# Substitutions in a nanobody modelled against a helix-turn-helix protein

The target is a DNA-binding helix-turn-helix protein from unclassified Erysipelotrichaceae.

Target sequence: MIGGVCMHIGGKIKDLRKQRGLSQKELASSIGISASFLSDIEKERSNPSFDKLQRLCVVLNVQPGYFLSHENTYSEYNSLYTEIMKLMKCVETWDEADLLELYNYLKVKTITQRNKKL

Starting nanobody (numbered sequentially, not by an antibody scheme): QVQLQESGGGLVQAGGSLRLSCAASGIIFSLSFLAWYRQTPGKQRERIAIILINGATFYVDSVKGRFTISRDDAKNTMYLQMNSLIPEDTAVYYCNLQELLFYGAKQFWGRGTQVTVSS

The two are predicted to dock like this:
Amino acid sequence: MIGGVCMHIGGKIKDLRKQRGLSQKELASSIGISASFLSDIEKERSNPSFDKLQRLCVVLNVQPGYFLSHENTYSEYNSLYTEIMKLMKCVETWDEADLLELYNYLKVKTITQRNKKL
Amino acid sequence: QVQLQESGGGLVQAGGSLRLSCAASGIIFSLSFLAWYRQTPGKQRERIAIILINGATFYVDSVKGRFTISRDDAKNTMYLQMNSLIPEDTAVYYCNLQELLFYGAKQFWGRGTQVTVSS
């Protein structure tokens, strides 16, 4: 595929499926397709419909853009950073006392981290 | 910290039933794959049942139709209903939880509970 469209969507699906420990039969069944069709998708012989791609995102718990990214790297060196940022999106529902506790902790840690770079 | 606690194991006669439970804390249970494994002495752990975040379930052939995995996300608990038990089901049963991170997964294991099926 020319033009910067993600040429490896099938490869990303396969890698994520294996990372989650699922067989092709298990993943295919969970999203309502045949194992042979999933095999064709992973070998890049076929493309999933938008509906099937959305079902993949739900069952594998990834953001909708995961399969469309040019990056094939699972952010191994940033995995904890990524999880922290995910938790921060939930913080809007916290009460004032919990928010203040988090703020004070981050404030102290930020100062400490800057001092380590010297 | 994540804590997993199995219960419901024990001694049962062939043809009988048991219900295993696994309670979890310190984790986003609704965003986890949940599985039961079993292990006999001298053999590797075998995944016998799994339930995905969308509720889809899968079983190995040796237990299909006899065992049922389920989840109660409100109670952070999963279950394994084991019917028509046979002596070959004797094993240590482990609950397994795979927390699905946006860009990875992290697995947690229970300590195991013994199930013994007498003839």

All structures and effects described here are computed, and none rests on a binding measurement.

## 1. Leu100Asp and Tyr103Pro

Bottom line on Leu100Asp with Tyr103Pro: much poorer predicted binding. In the starting design, which is the baseline, CDR3 residue Leu100 packs against target Arg20 and Asn61, and Tyr103 against target Tyr66 and Tyr74. The mutant has no reliable pose. Either the new charge or the proline could be responsible.

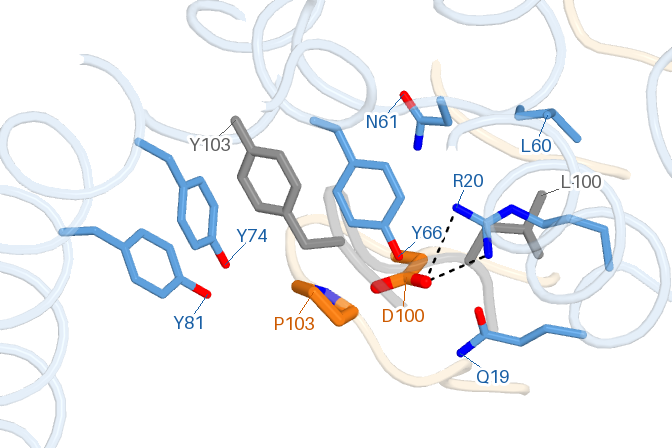
Leu100Asp and Tyr103Pro near target Arg20, Asn61 and Tyr66, with old side chains gray, new ones orange and target residues blue. Each close-up shows one of several predicted models, with close polar atoms joined by dashes; the text goes by what most predictions agree on, which may be fewer bonds.

## 2. Leu52Ser, Leu101Lys and Phe102Asp

If Leu52Ser, Leu101Lys and Phe102Asp are applied, predicted binding falls sharply. In the baseline, CDR2 residue Leu52 rests on target Leu22 and Val59, while Leu101 and Phe102 in CDR3 meet target Glu83 and Gln63, respectively. Replacing three hydrophobic side chains with polar ones plausibly removes too much packing, and no convincing complex emerges.

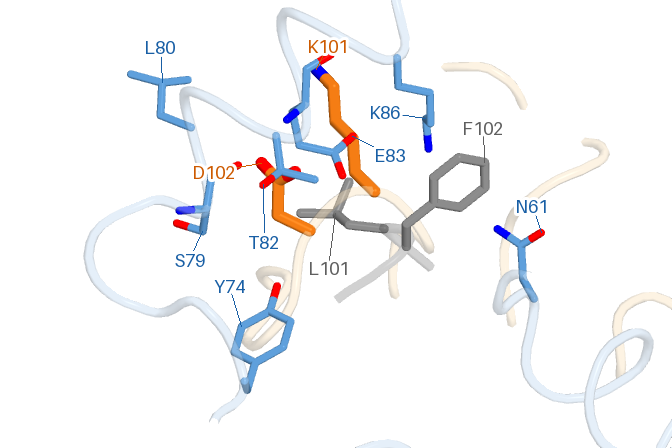
Leu101Lys and Phe102Asp, overlaid on the baseline pose near target Leu80 and Glu83.

## 3. Leu100Pro

The Leu100Pro mutant is predicted to bind the target worse, and its placement is uncertain. Besides its side-chain packing, Leu100 hydrogen-bonds through its backbone to target Asn61. Proline lacks an amide hydrogen and restricts the loop, so it may disturb both interactions.

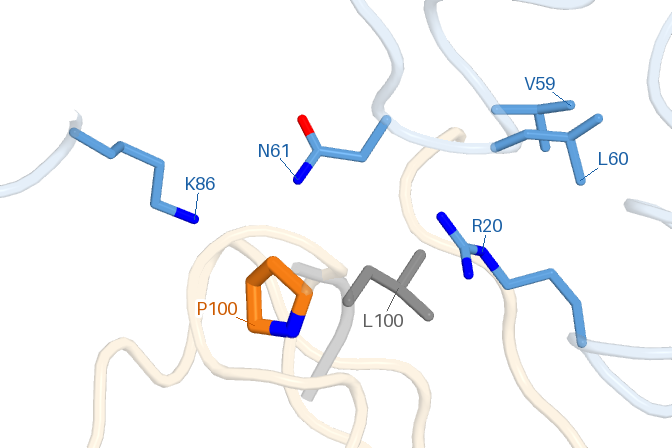
Leu100Pro, overlaid on the baseline pose near target Arg20 and Asn61.

## 4. Leu52Trp, Phe58Lys and Ala105Asp

Per the model, combining Leu52Trp, Phe58Lys and Ala105Asp probably lowers affinity greatly. Phe58 in CDR2 lies against target Glu26, Ser29 and Ser30, whereas Ala105 in CDR3 only grazes target Arg20. Tryptophan may crowd the site at target Leu22, and lysine gives up a flat packing surface, but without a dependable pose the cause is unresolved.

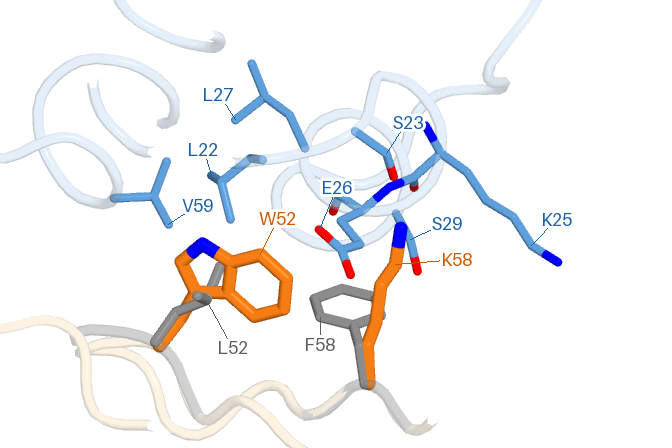
Leu52Trp and Phe58Lys, overlaid on the baseline pose near target Leu22, Glu26 and Val59.

## 5. Leu101Pro

Bottom line on Leu101Pro: poorer predicted binding. Leu101 packs on target Glu83 and bonds through its backbone to target Arg20. The mutant cannot be placed with confidence, which suggests that this part of CDR3 needs a backbone geometry or side-chain reach that proline lacks.

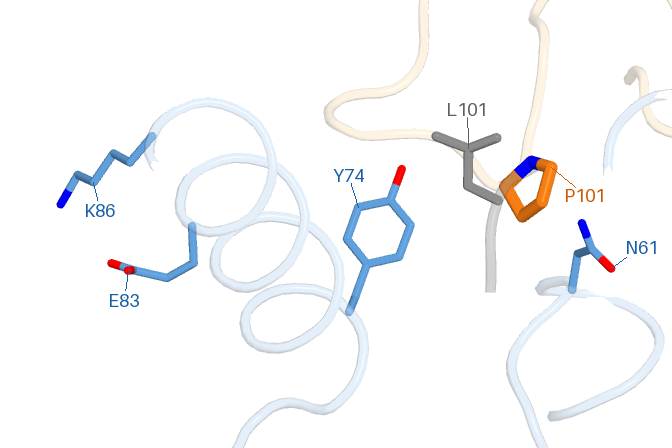
Leu101Pro near target Asn61 and Glu83.

## 6. Tyr103Val

If Tyr103Val is applied, predicted binding goes up. Tyrosine packs on target Tyr66 and Tyr74. Valine keeps Tyr66, exchanges Tyr74 for target Ser75 and Glu76, and adds a hydrogen bond from its backbone to target Arg20. Binder Leu31 and Leu101 also gain packing on target Glu83 and Leu80, respectively. The smaller side chain seems to let CDR3 settle differently, and this mutant becomes the baseline.

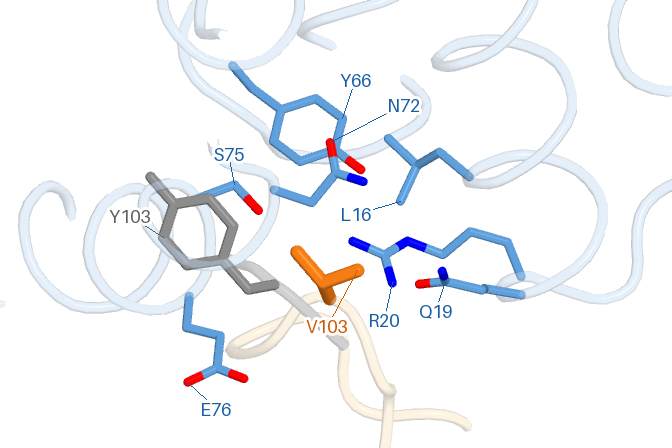
Tyr103Val near target Arg20, Tyr66 and Glu76, with the old binder overlaid on the new pose.

## 7. Ile53Tyr, Leu101Met and Gly104Arg

The mutant carrying Ile53Tyr, Leu101Met and Gly104Arg is predicted to bind far worse. Ile53 in CDR2 packs on target Val59 and Asn61, Leu101 meets target Leu80, and Gly104 skims target Gln19 and Arg20. No reliable pose remains. A bulky ring at 53 or a positive charge beside target Arg20 could each be unfavorable.

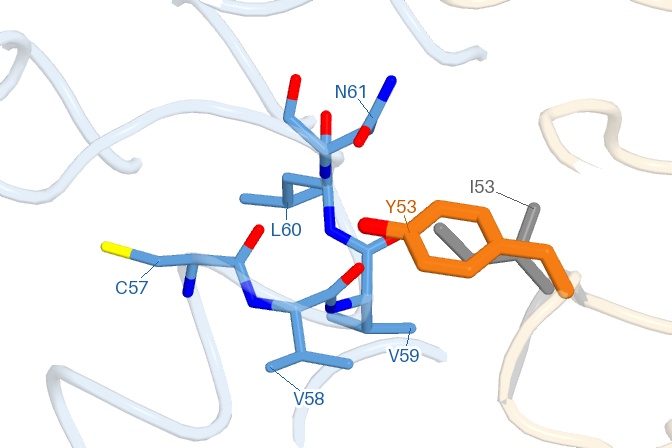
Ile53Tyr, overlaid on the baseline pose near target Val59 and Asn61.

## 8. Gln98Ile, Phe102Pro and Val103Tyr

Per the model, the set Gln98Ile, Phe102Pro and Val103Tyr probably weakens binding severely. Gln98 in CDR3 hydrogen-bonds to the backbone of target Arg20, which an isoleucine side chain cannot do. The set also removes the ring that Phe102 now lays on target Glu76 and Leu80, and reverses the favorable change at 103. The resulting pose is too uncertain to separate these effects.

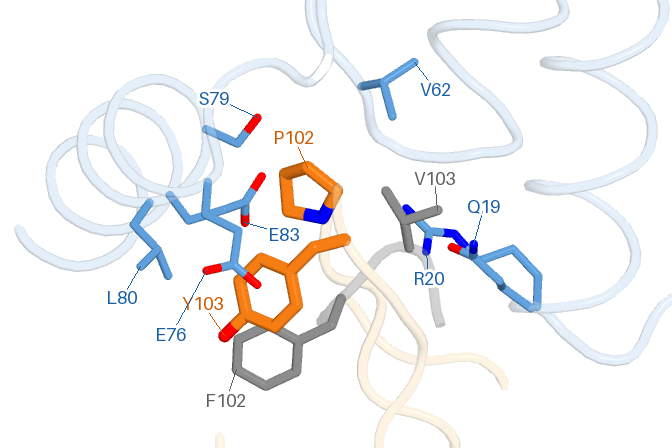
Phe102Pro and Val103Tyr near target Arg20, Glu76 and Leu80.

## 9. Leu31Ile and Phe102Gly

Bottom line on Leu31Ile with Phe102Gly: improved predicted binding. In CDR1, Ile31 keeps leucine's contact with target Glu83 and adds target Asn61. Gly102 gives up the ring's packing but forms backbone hydrogen bonds to target Arg20 and Ser79, perhaps because glycine lets the loop approach closely. Binder Leu101 gains packing on target Glu76, and binder Lys106 a salt bridge to it. Neither substitution is tested alone, and both enter the baseline.

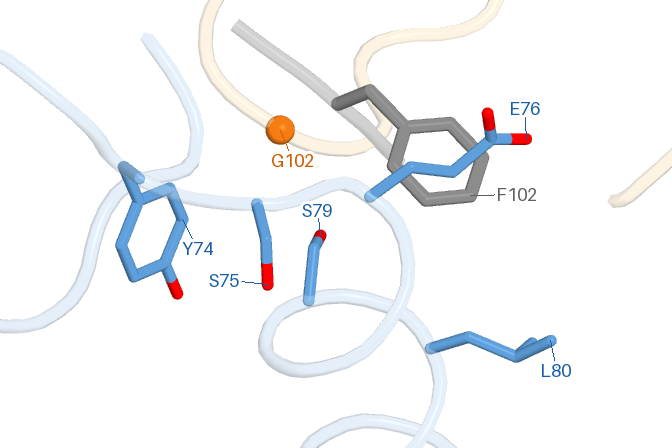
Phe102Gly near target Glu76, Ser79 and Leu80.

## 10. Ile53Leu and Leu100Pro

If Ile53Leu and Leu100Pro are applied, predicted binding drops steeply and no trustworthy pose is found. Ile53 packs on target Val59 and Asn61, and Leu100 on target Arg20, Leu60 and Asn61. Proline at 100 is unfavorable alone in mutant 3, making it the likelier cause, although leucine at 53 may contribute.

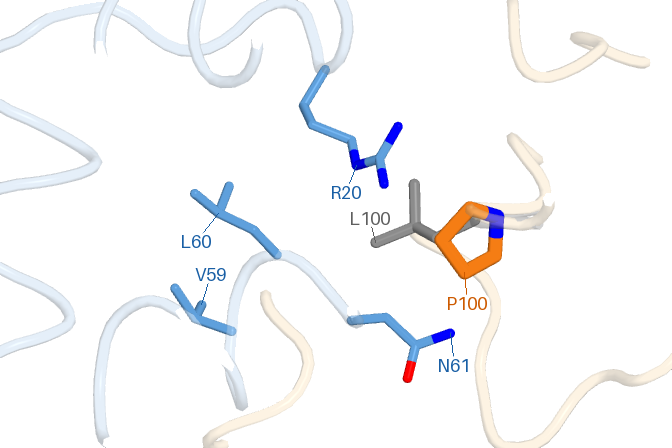
Leu100Pro, overlaid on the baseline pose near target Arg20, Leu60 and Asn61.

## 11. Phe33His, Ile53Asn and Gly104Ala

The mutant with Phe33His, Ile53Asn and Gly104Ala is predicted to bind better. His33 in CDR1 retains packing on target Arg20 and Val59, loses target Leu22, and hydrogen-bonds to the Val59 backbone. Asn53 still packs on Val59, leaves target Asn61, and bonds to the backbones of target Val58 and Val59. Ala104, like glycine, hardly touches the target, and binder Leu52 loses its Val59 contact.

Satisfying backbone groups near the end of this target helix plausibly outweighs the lost packing, though no substitution can be credited individually. All three join the baseline.

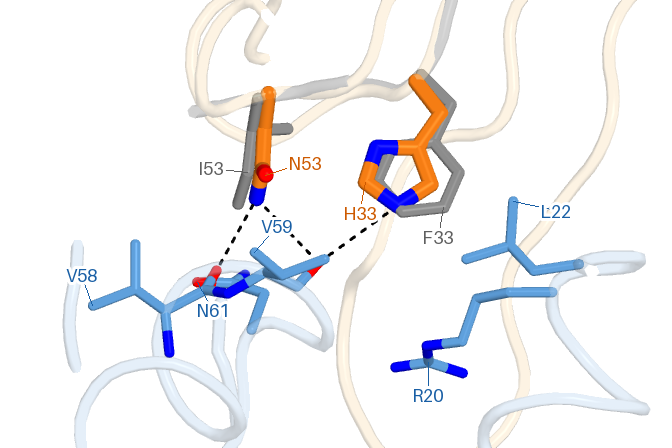
Phe33His and Ile53Asn near target Arg20, Val58 and Val59.

## 12. Ala105Val

Per the model, Ala105Val probably leaves affinity about the same. Valine packs on target Gln19 and Arg20, which alanine only brushes, and binder Leu52 regains target Val59. However, binder Asn53 loses its bond to Val59, Leu101 leaves target Ser79, and the Val103 backbone switches from Arg20 to Gln19. Gains and losses appear to cancel, and the baseline keeps alanine.

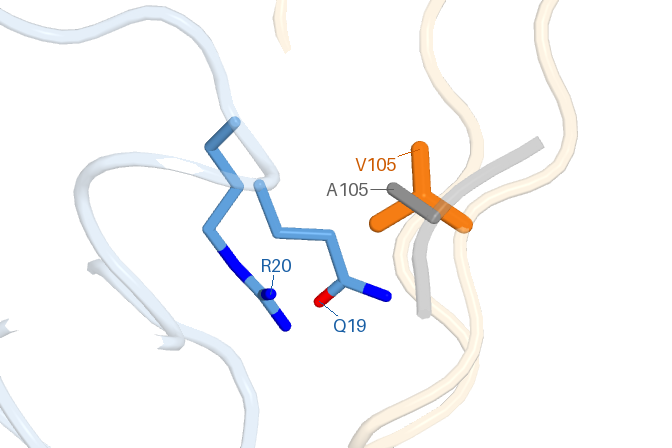
Ala105Val beside target Gln19 and Arg20.

## 13. Ile31Pro, Phe58Tyr and Gly102Pro

Bottom line on Ile31Pro, Phe58Tyr and Gly102Pro: much poorer predicted binding. Pro31 loses target Glu83 and only grazes target Asn61. Binder positions 102 and 103 both lose their backbone bonds to target Arg20, although Leu101 gains one. Tyr58 adds hydrogen bonds to the backbones of target Glu26 and Ser30, but these apparently cannot offset the disruption around the prolines.

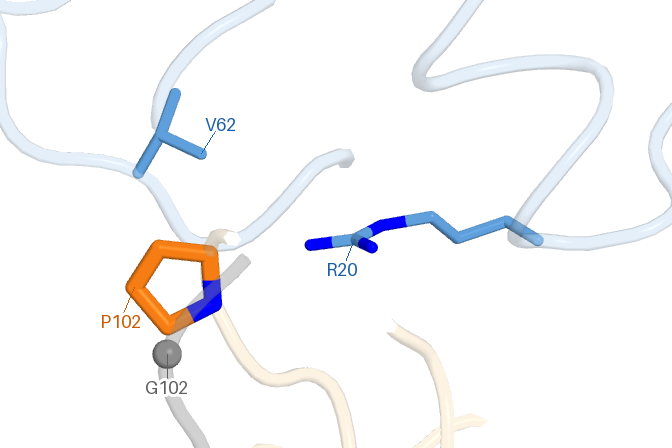
Gly102Pro near target Arg20 and Val62, with the old binder overlaid on the new pose.

## 14. Gln107Glu

If Gln107Glu is applied, predicted binding stays essentially flat. Neither side chain at this CDR3 position makes a lasting target contact, which probably explains why the charge is tolerated. Binder His33 loses its packing on target Arg20 without evident cost. The baseline is unchanged.

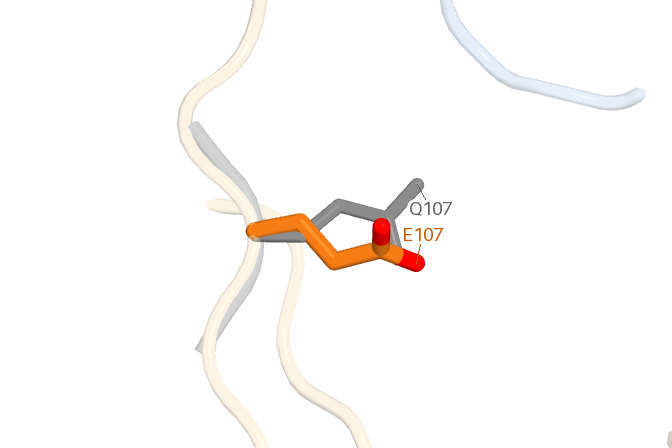
Gln107Glu, with no target residue near enough to draw.

## 15. Asn54Thr

The Asn54Thr mutant is predicted to bind about as well as the baseline. Threonine preserves this CDR2 position's packing on target Val59 but not its bond to the backbone of target Ser30. Binder His33, Leu52 and Asn53 also lose interactions. The contacts do not explain why the outcome holds steady, and Asn54 is retained.

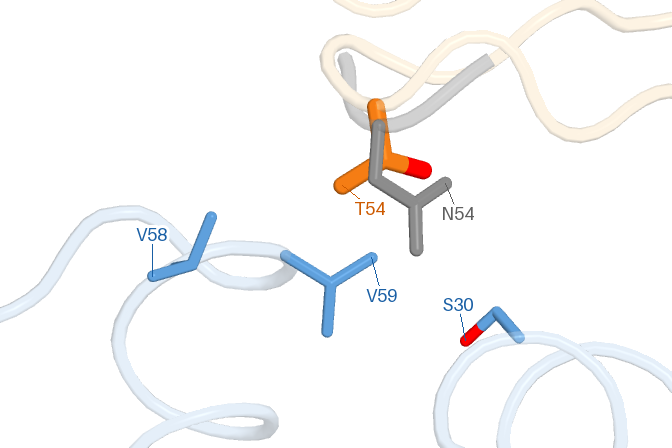
Asn54Thr near target Ser30 and Val59.

## 16. Gly102Arg and Ala105Gly

Per the model, Gly102Arg with Ala105Gly probably lowers affinity. Arg102 loses glycine's backbone bond to target Arg20, while position 105 remains peripheral. Binder Gln98 shifts its hydrogen bond from the Arg20 backbone to that of target Gln19, His33 leaves Arg20, and Asn53 loses its bond to target Val59. A long cationic side chain may fit poorly beside Arg20, though its effect is not isolated.

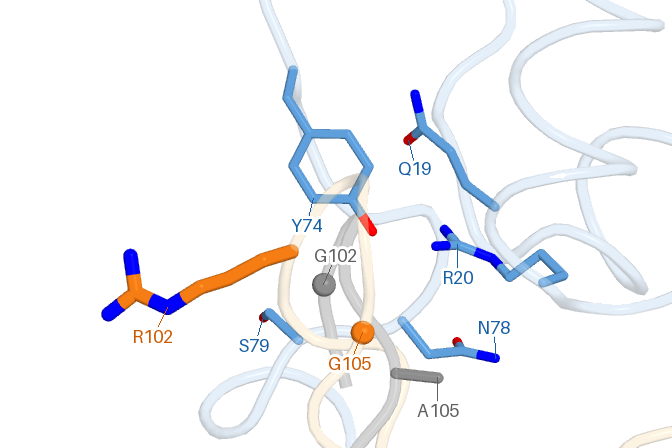
Gly102Arg and Ala105Gly near target Gln19, Arg20 and Ser79.

## 17. Phe58Tyr and Leu101Pro

Bottom line on Phe58Tyr with Leu101Pro: a large loss in predicted binding. Tyr58 trades some packing for hydrogen bonds to target Ser29 and the backbones of target Glu26 and Ser30. Pro101 loses leucine's contact with target Ser79 and only skims target Asn61 and Glu76. Mutant 5 points to the proline as the likely cause. Tyr58 is only ever tested alongside proline substitutions, so its own effect is unknown.

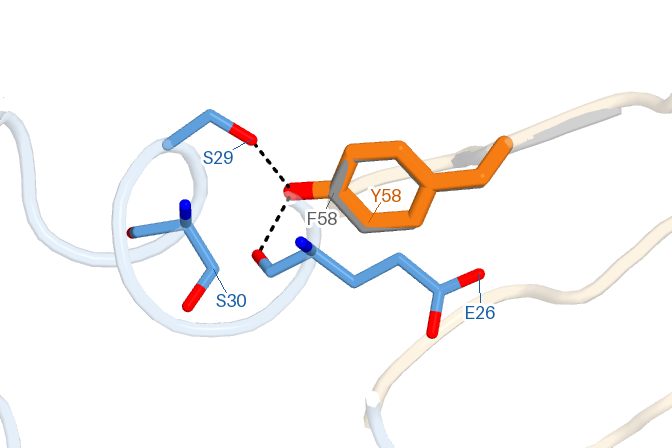
Phe58Tyr beside target Glu26, Ser29 and Ser30.

## 18. Leu52Asn and Asn53Phe

If Leu52Asn and Asn53Phe are applied, predicted binding declines sharply and the complex has no dependable pose. Asparagine replaces the hydrophobic side chain that meets target Leu22, and phenylalanine cannot reproduce the side-chain hydrogen bonds to the backbones of target Val58 and Val59. The pair probably mismatches both neighboring sites.

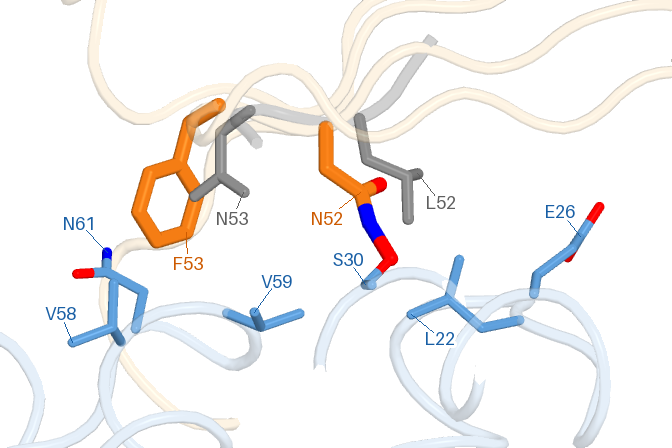
Leu52Asn and Asn53Phe near target Leu22, Val58 and Val59.

## Final design and what the predictions favor

The best design is mutant 11, which carries Leu31Ile, Phe33His, Ile53Asn, Phe102Gly, Tyr103Val and Gly104Ala. It is predicted to bind far better than the starting nanobody, with moderate confidence in the modelled interface.

Final sequence: QVQLQESGGGLVQAGGSLRLSCAASGIIFSISHLAWYRQTPGKQRERIAIILNNGATFYVDSVKGRFTISRDDAKNTMYLQMNSLIPEDTAVYYCNLQELLGVAAKQFWGRGTQVTVSS

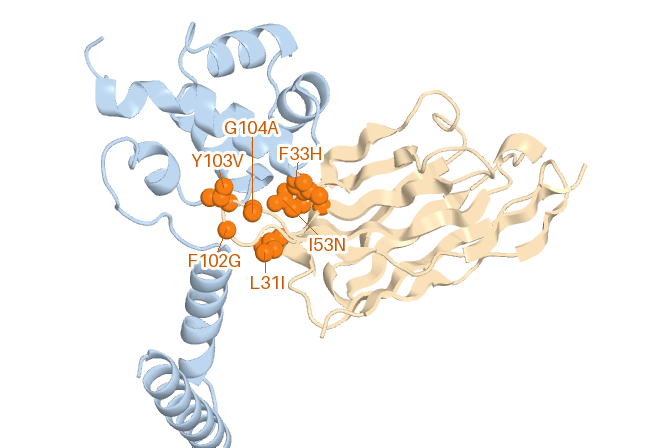
The final complex, with the target pale blue, the binder pale orange and side chains that differ from the start as orange spheres.

The predictions favor a binder that surrounds target Arg20. Binder Gln98 bonds to its backbone, Leu100 packs against it and target Asn61, and the backbones of Gly102 and Val103 hydrogen-bond to it. Small residues at 102 and 103 appear to suit this close approach, with valine also packing on target Tyr66.

Around target Val58 and Val59, the favored design offers side chains that both pack and bond to backbone, namely His33 and Asn53. Hydrophobic residues flank this site: binder Leu52 on target Leu22, Phe58 on target Glu26, Ser29 and Ser30, and Ile31 on target Asn61 and Glu83. Framework Arg47 forms a salt bridge with target Glu26 but is never varied. Binder positions 54, 105 and 107 tolerate the modest changes tried.

The clearest thing to avoid is proline at binder position 100 or 101. The predictions also disfavor proline or charge at 102, aromatic residues at 53 and replacement of Leu52, although that evidence comes only from combined substitutions.